Our target is the bacterial addiction module toxin RelE: MLTIAEVPEYIRRAEKLLTEAERREILDYLAANPKAGDIMEGTGGVRKLRWGRQSRGKSGGVRIIYYFHSDLMPLYLLTMFAKNERANLSRAERNELAGLVDMLVAAWLDR

Our starting binder is a nanobody: EVQLVESGGGLVQAGGSLRLSCVASGITISNRITAWYRQPPGNERDWVATIYRDKKRYADSVKGRFTVSRDNAKNTLYLQMNSLEPEDTATYYCWDFQDSIWGQGTLVTVSS

The site is mostly helical. It runs from the target's Asn95 and Glu96, across hydrophobic Leu100, Met103 and Leu104, to Asp110, with Asp102 along the way and Val7 and Pro8 alongside. Residues are numbered sequentially along each chain, without an antibody numbering scheme. All structures and binding effects here are computed, not measured, and may be mistaken. Each trial mutates the best binder so far, the incumbent.

We begin with Arg53Phe/Tyr58Ala, which is predicted to leave a far poorer binder. In CDR2, Arg53 forms a salt bridge with the target's Asp110, and Tyr58 makes a backbone hydrogen bond to its Asn95. Phenylalanine cannot keep the charge pairing, but the variant has no reliable pose, so we cannot apportion blame.

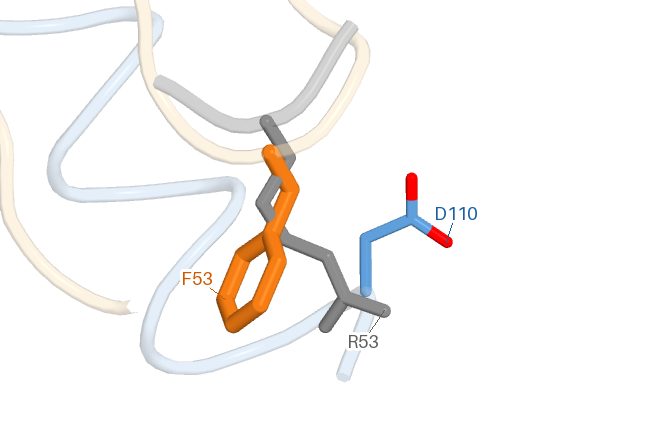
Arg53Phe beside Asp110, with the old side chain gray, the new one orange and target residues blue. Dashes in these pictures mark polar contacts in a single prediction; the text follows the consensus of the predictions, so the two can differ.

Following Arg53Lys/Lys56Pro, predicted affinity decreases. Lysine keeps the bridge to the target's Asp110, and position 56 still only grazes its Met103, but the binder's Lys55 loses its packing against target Ala106. Proline may be distorting CDR2, though the lysine could also contribute.

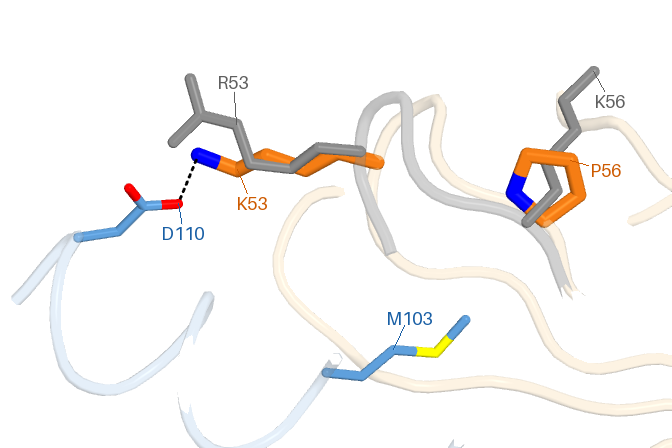
Arg53Lys/Lys56Pro with target Met103 and Asp110.

With Ile51Phe/Ser100Arg, modelled binding weakens sharply. Ile51 in CDR2 hardly reaches the target's Met103, while Ser100 in CDR3 rests on its Pro8. Both replacements are bulkier, so crowding is plausible, but no dependable pose emerges to show it.

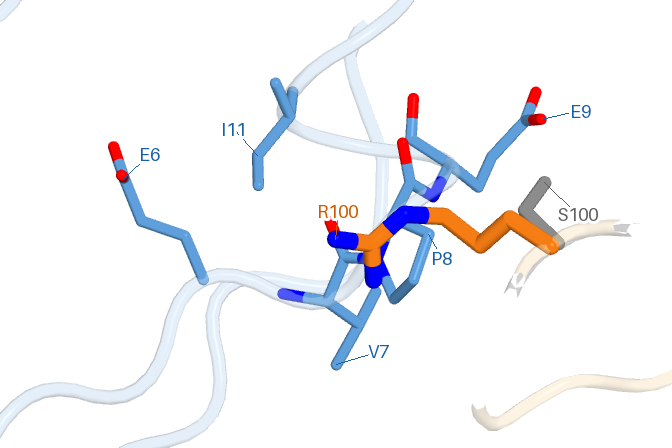
Ser100Arg, laid onto the incumbent's pose, near target Val7, Pro8 and Glu9.

The Arg53Asn/Phe97Leu variant is predicted to associate far less readily than the incumbent, and cannot be placed with confidence. Asparagine gives up the charge that pairs with the target's Asp110. Leucine shrinks the CDR3 side chain covering its Val7, Leu100 and Leu104. Either loss could matter.

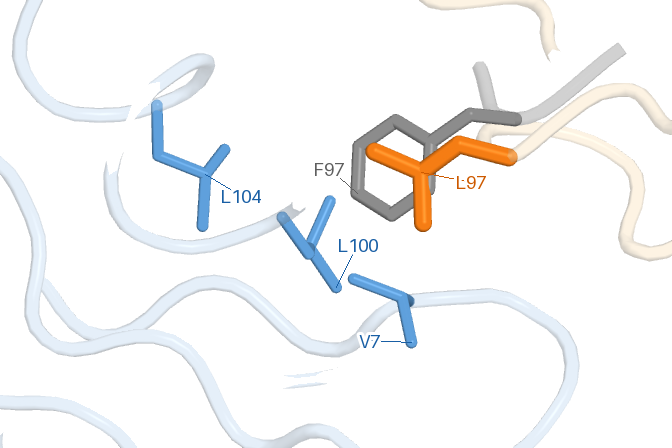
Phe97Leu with target Val7, Leu100 and Leu104.

Now take Lys55Asp/Asp99Glu: it is expected to bind much worse, with no settled pose. Lys55 pairs with the target's Asp102 and lies against its Ala106, so aspartate would set acid against acid. That is a natural suspect, although the binder's Asp99, which brushes target Pro8, changes too.

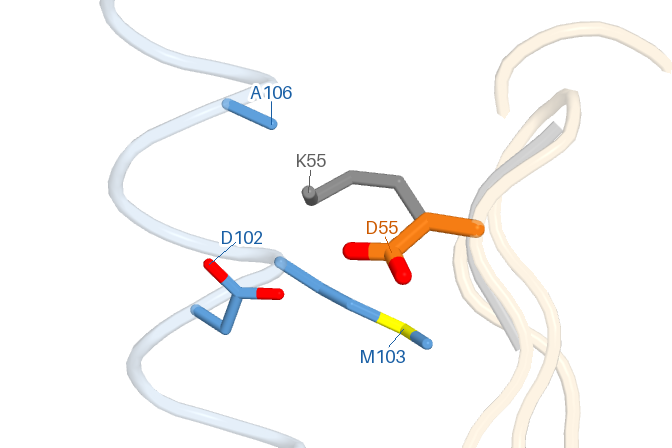
Lys55Asp, laid onto the incumbent's pose, with target Asp102, Met103 and Ala106.

In predicted binding, Ile51Tyr/Ser100Thr falls far short of the incumbent. It puts a ring at a position that scarcely meets the target's Met103 and adds a branch beside its Pro8. Without a credible pose, the contacts cannot say which hurts.

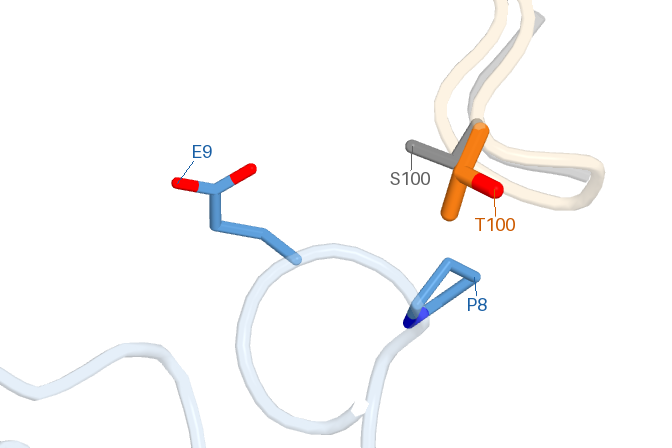
Ser100Thr, laid onto the incumbent's pose, near target Pro8 and Glu9.

Ile51Tyr/Arg53Leu is predicted to make a much poorer binder, again without a trustworthy pose. Leucine cannot form the salt bridge to the target's Asp110. Every uncharged replacement at binder position 53 has fared badly, but always alongside another mutation.

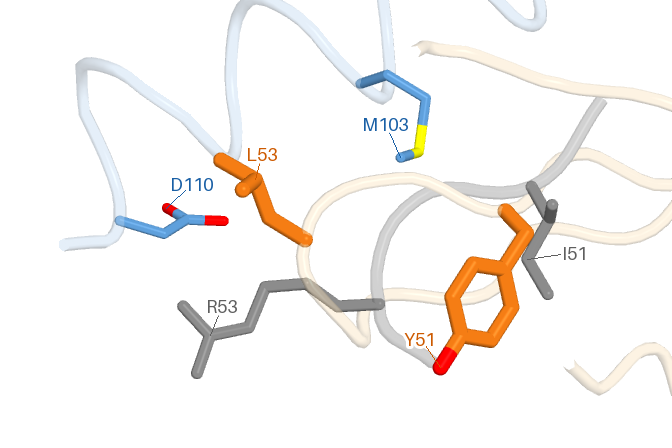
Ile51Tyr/Arg53Leu with target Met103 and Asp110.

After Ile33Arg, computed affinity drops steeply and the pose becomes uncertain. Ile33 in CDR1 sits against the target's Leu100 and Met103. This mutation stands alone, and the likely cost is forcing a long, charged side chain onto a greasy surface.

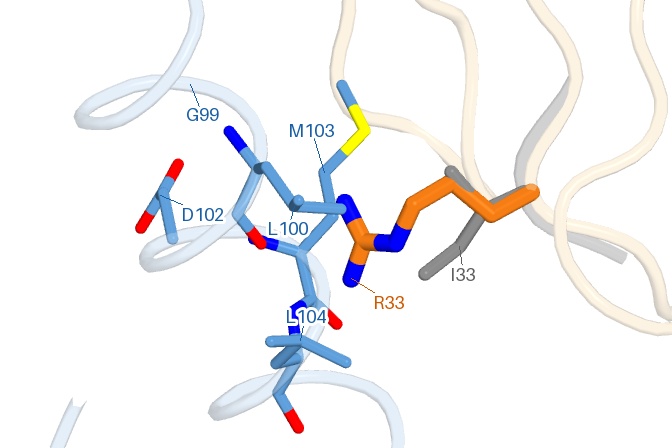
Ile33Arg, laid onto the incumbent's pose, with target Leu100, Met103 and Leu104.

With Asp99Ser, predicted binding weakens greatly, and no convincing pose remains. The binder's Asp99 makes only glancing contact with the target's Pro8, so the contacts do not explain this result.

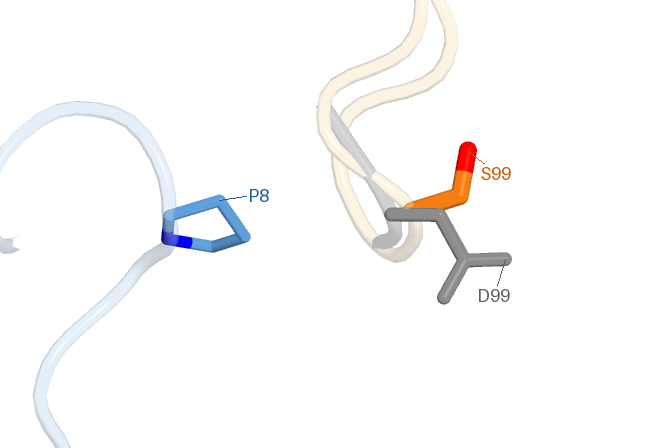
Asp99Ser, laid onto the incumbent's pose, beside target Pro8.

Tyr52Gly/Asp99Gly is expected to associate far less readily, and finds no firm pose. Tyr52 in CDR2 covers the target's Met103, Ala106 and Ala107 and hydrogen-bonds to its Asp110. Glycine offers none of that, though the second glycine, near target Pro8, may share responsibility.

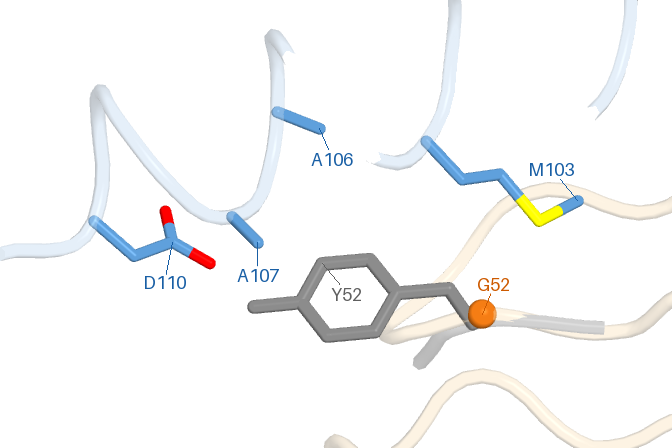
Tyr52Gly, laid onto the incumbent's pose, with target Met103, Ala106, Ala107 and Asp110.

As for Arg57Lys/Phe97Leu, the prediction is much worse binding, with no reliable placement. Arg57 in CDR2 lies over the target's Gly99 and Met103 and bridges to its Asp102. Lysine keeps the charge but lacks the broad, flat guanidinium group. Leucine at binder position 97 now appears in two poor variants, which is suggestive without isolating it.

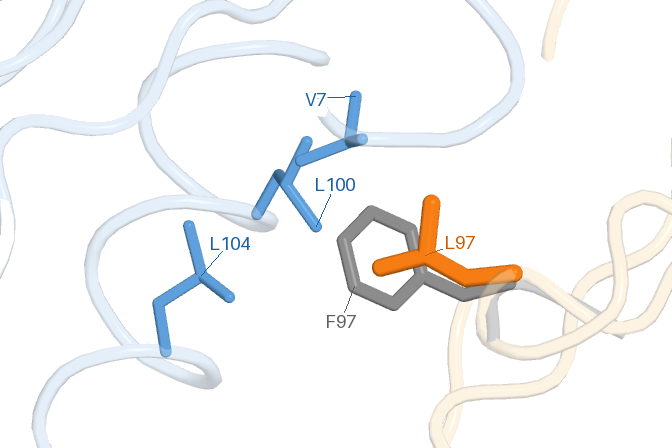
Phe97Leu, laid onto the incumbent's pose, with target Val7, Leu100 and Leu104.

Arg53Phe/Ser100His greatly underperforms the incumbent in modelled binding, and its pose is unresolved. It removes the positive partner of the target's Asp110 and introduces a ring beside its Pro8. The two effects cannot be separated.

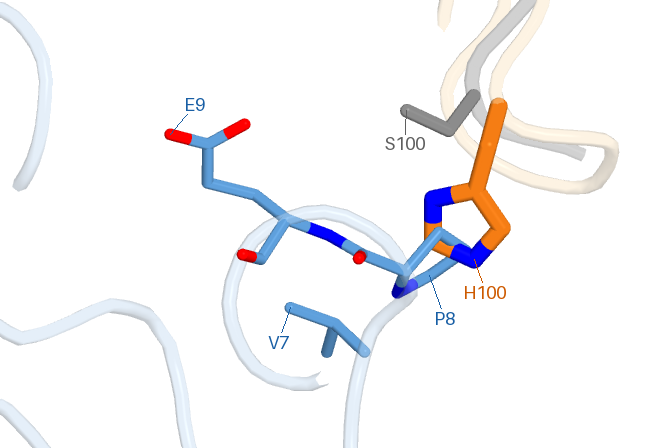
Ser100His, laid onto the incumbent's pose, near target Val7, Pro8 and Glu9.

Tyr52Glu is predicted to leave a far poorer binder, with no dependable pose. Here the tyrosine is tested alone. Glutamate probably suffers twice, losing the ring that covers the target's Met103, Ala106 and Ala107 and bringing negative charge toward its Asp110.

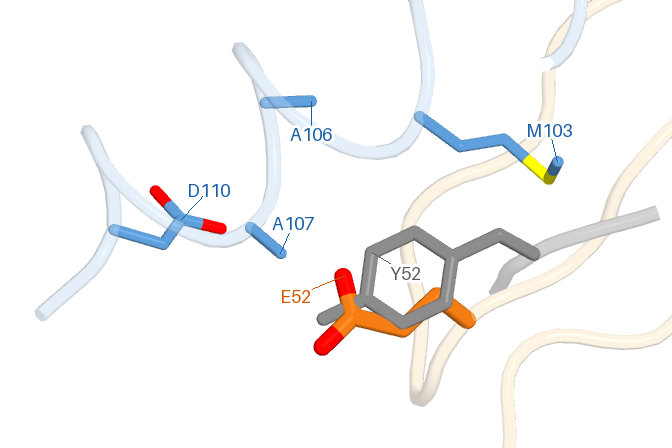
Tyr52Glu with target Met103, Ala106, Ala107 and Asp110.

Following Lys55Arg, predicted affinity increases. Arginine keeps both the salt bridge to the target's Asp102 and the packing on its Ala106. Its broader tip may suit that surface better, but the unchanged contacts leave this an inference. The variant becomes the incumbent.

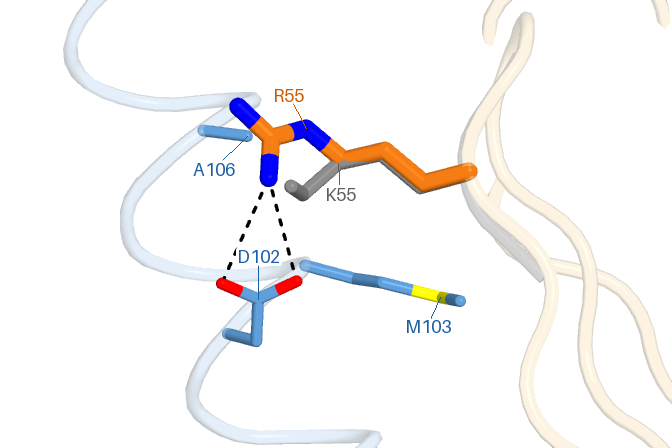
Lys55Arg with target Asp102, Met103 and Ala106.

With Thr50Leu/Ser100Gly, modelled binding improves. Thr50 in CDR2 touches only the target's Met103, whereas leucine also reaches its Gly99 and Leu100. Meanwhile, the new glycine in CDR3 nearly lets go of target Pro8. Wider hydrophobic coverage is an appealing explanation, though either mutation could be responsible. Both carry forward.

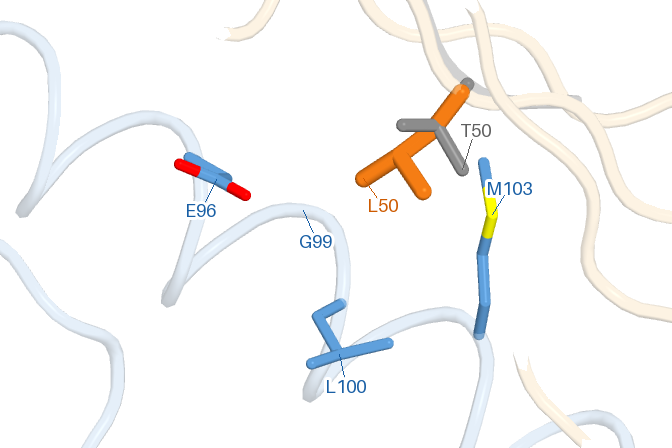
Thr50Leu with target Glu96, Gly99, Leu100 and Met103.

Lys56Thr/Asp99Thr is predicted to associate more readily than the incumbent, and replaces it. Before and after, these positions only skim the target's Met103 and Pro8, respectively, so the contacts offer no explanation. Notice that the binder can do without an acid at position 99 here, despite serine's poor showing in the starting design.

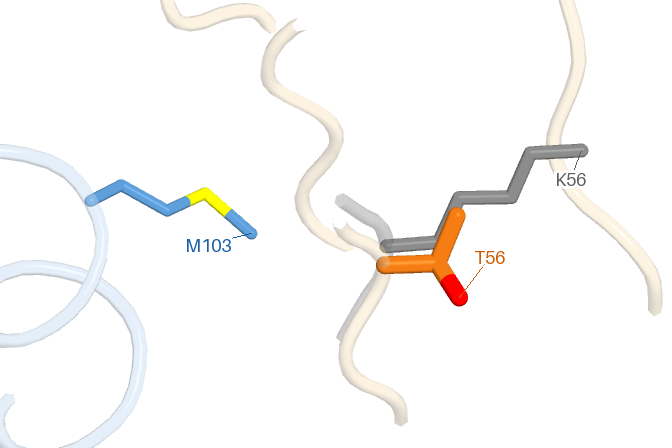
Lys56Thr beside target Met103.

Now take Ser30Glu/Leu50Phe: it is expected to bind better. Position 30 in CDR1 has no steady target contact with either residue. Phe50 keeps the leucine's contacts and extends to the target's Glu96, which plausibly helps, though it is not tested alone.

The surroundings shift too. The binder's Tyr52 gains packing on target Asp110, and its Arg55 gains target Met103 while losing the bridge to Asp102. Binder Ile33 and Arg57 lose touch with target Leu100 and Ala98, respectively, and framework Glu44 comes close to the target's like-charged Glu93. Both mutations are kept.

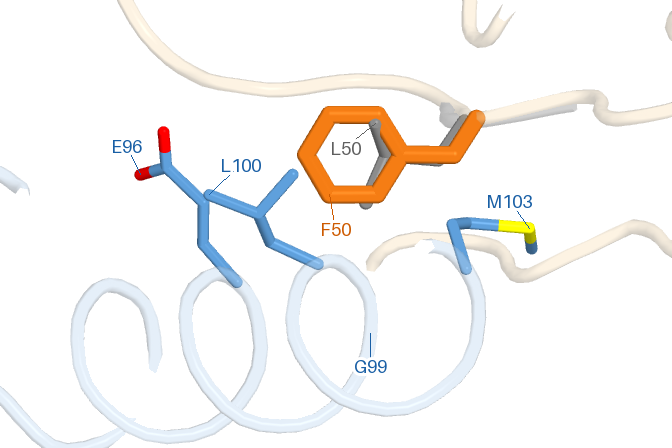
Leu50Phe with target Glu96, Gly99, Leu100 and Met103.

In predicted binding, Arg55His/Phe97Met roughly parallels the incumbent, which stays. Histidine keeps the packing on the target's Met103 and Ala106. Methionine holds its Leu100 and Leu104 but misses Val7, and the binder's Arg53 loses some packing on target Asp110. In this setting, neither arginine at 55 nor a ring at 97 seems essential.

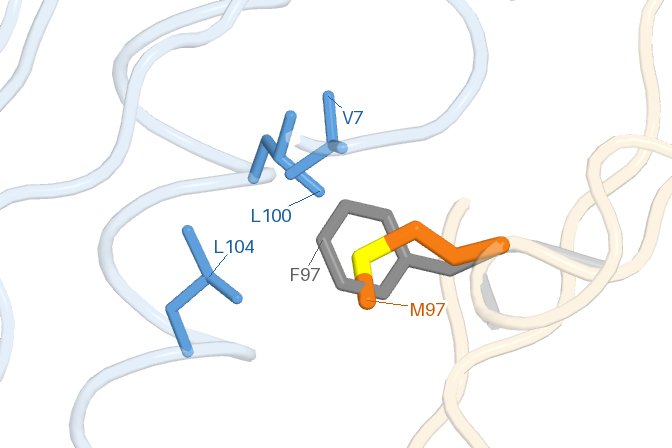
Phe97Met with target Val7, Leu100 and Leu104.

Phe50Glu is predicted to leave a far poorer binder, with no credible pose. It swaps a ring spanning the target's Glu96, Gly99, Leu100 and Met103 for an acid. Burying that charge on a largely nonpolar patch, next to another glutamate, is probably costly.

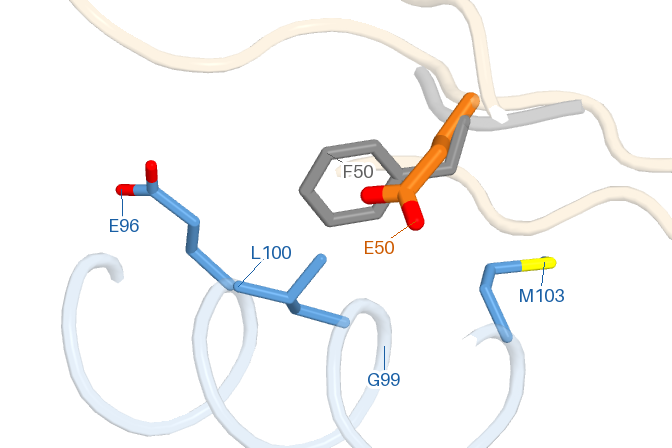
Phe50Glu, laid onto the incumbent's pose, with target Glu96, Gly99, Leu100 and Met103.

The best design overall therefore carries Ser30Glu/Thr50Phe/Lys55Arg/Lys56Thr/Asp99Thr/Ser100Gly. It has a confidently modelled interface and is predicted to bind far better than the starting nanobody.

Here is its sequence: EVQLVESGGGLVQAGGSLRLSCVASGITIENRITAWYRQPPGNERDWVAFIYRDRTRYADSVKGRFTVSRDNAKNTLYLQMNSLEPEDTATYYCWDFQTGIWGQGTLVTVSS

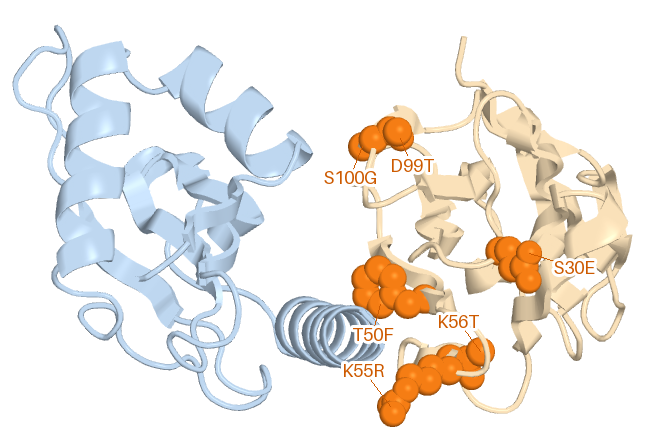
The whole final complex, with the target pale blue, the binder pale orange and side chains that differ from the start as orange spheres.

So what does RelE want? The predictions favor hydrophobic coverage of its Leu100, Met103 and Leu104, supplied by the binder's Ile33, a large nonpolar residue such as Phe50, and Phe97, where methionine may also serve. They favor Tyr52 lying along the helix and hydrogen-bonding to target Asp110, with arginine at 55 packing on target Met103 and Ala106.

Around this core, the favored design meets target Asp110 with Arg53 and target Asp102 with Arg57, although neither arginine was changed alone. Its framework contributes as well: Tyr37 and Trp47 hold the target's Glu96 and Asn95, and Glu44 pairs with its Arg86.

The clearest things to avoid, by these predictions, are arginine at binder position 33 and acids at 50 or 52. Evidence from paired mutations also cautions against an acid at 55, uncharged residues at 53, proline at 56, leucine at 97 and extra bulk at 51 or 100. And treat position 99 carefully, because even a residue that hardly meets the target can change the predicted binding greatly.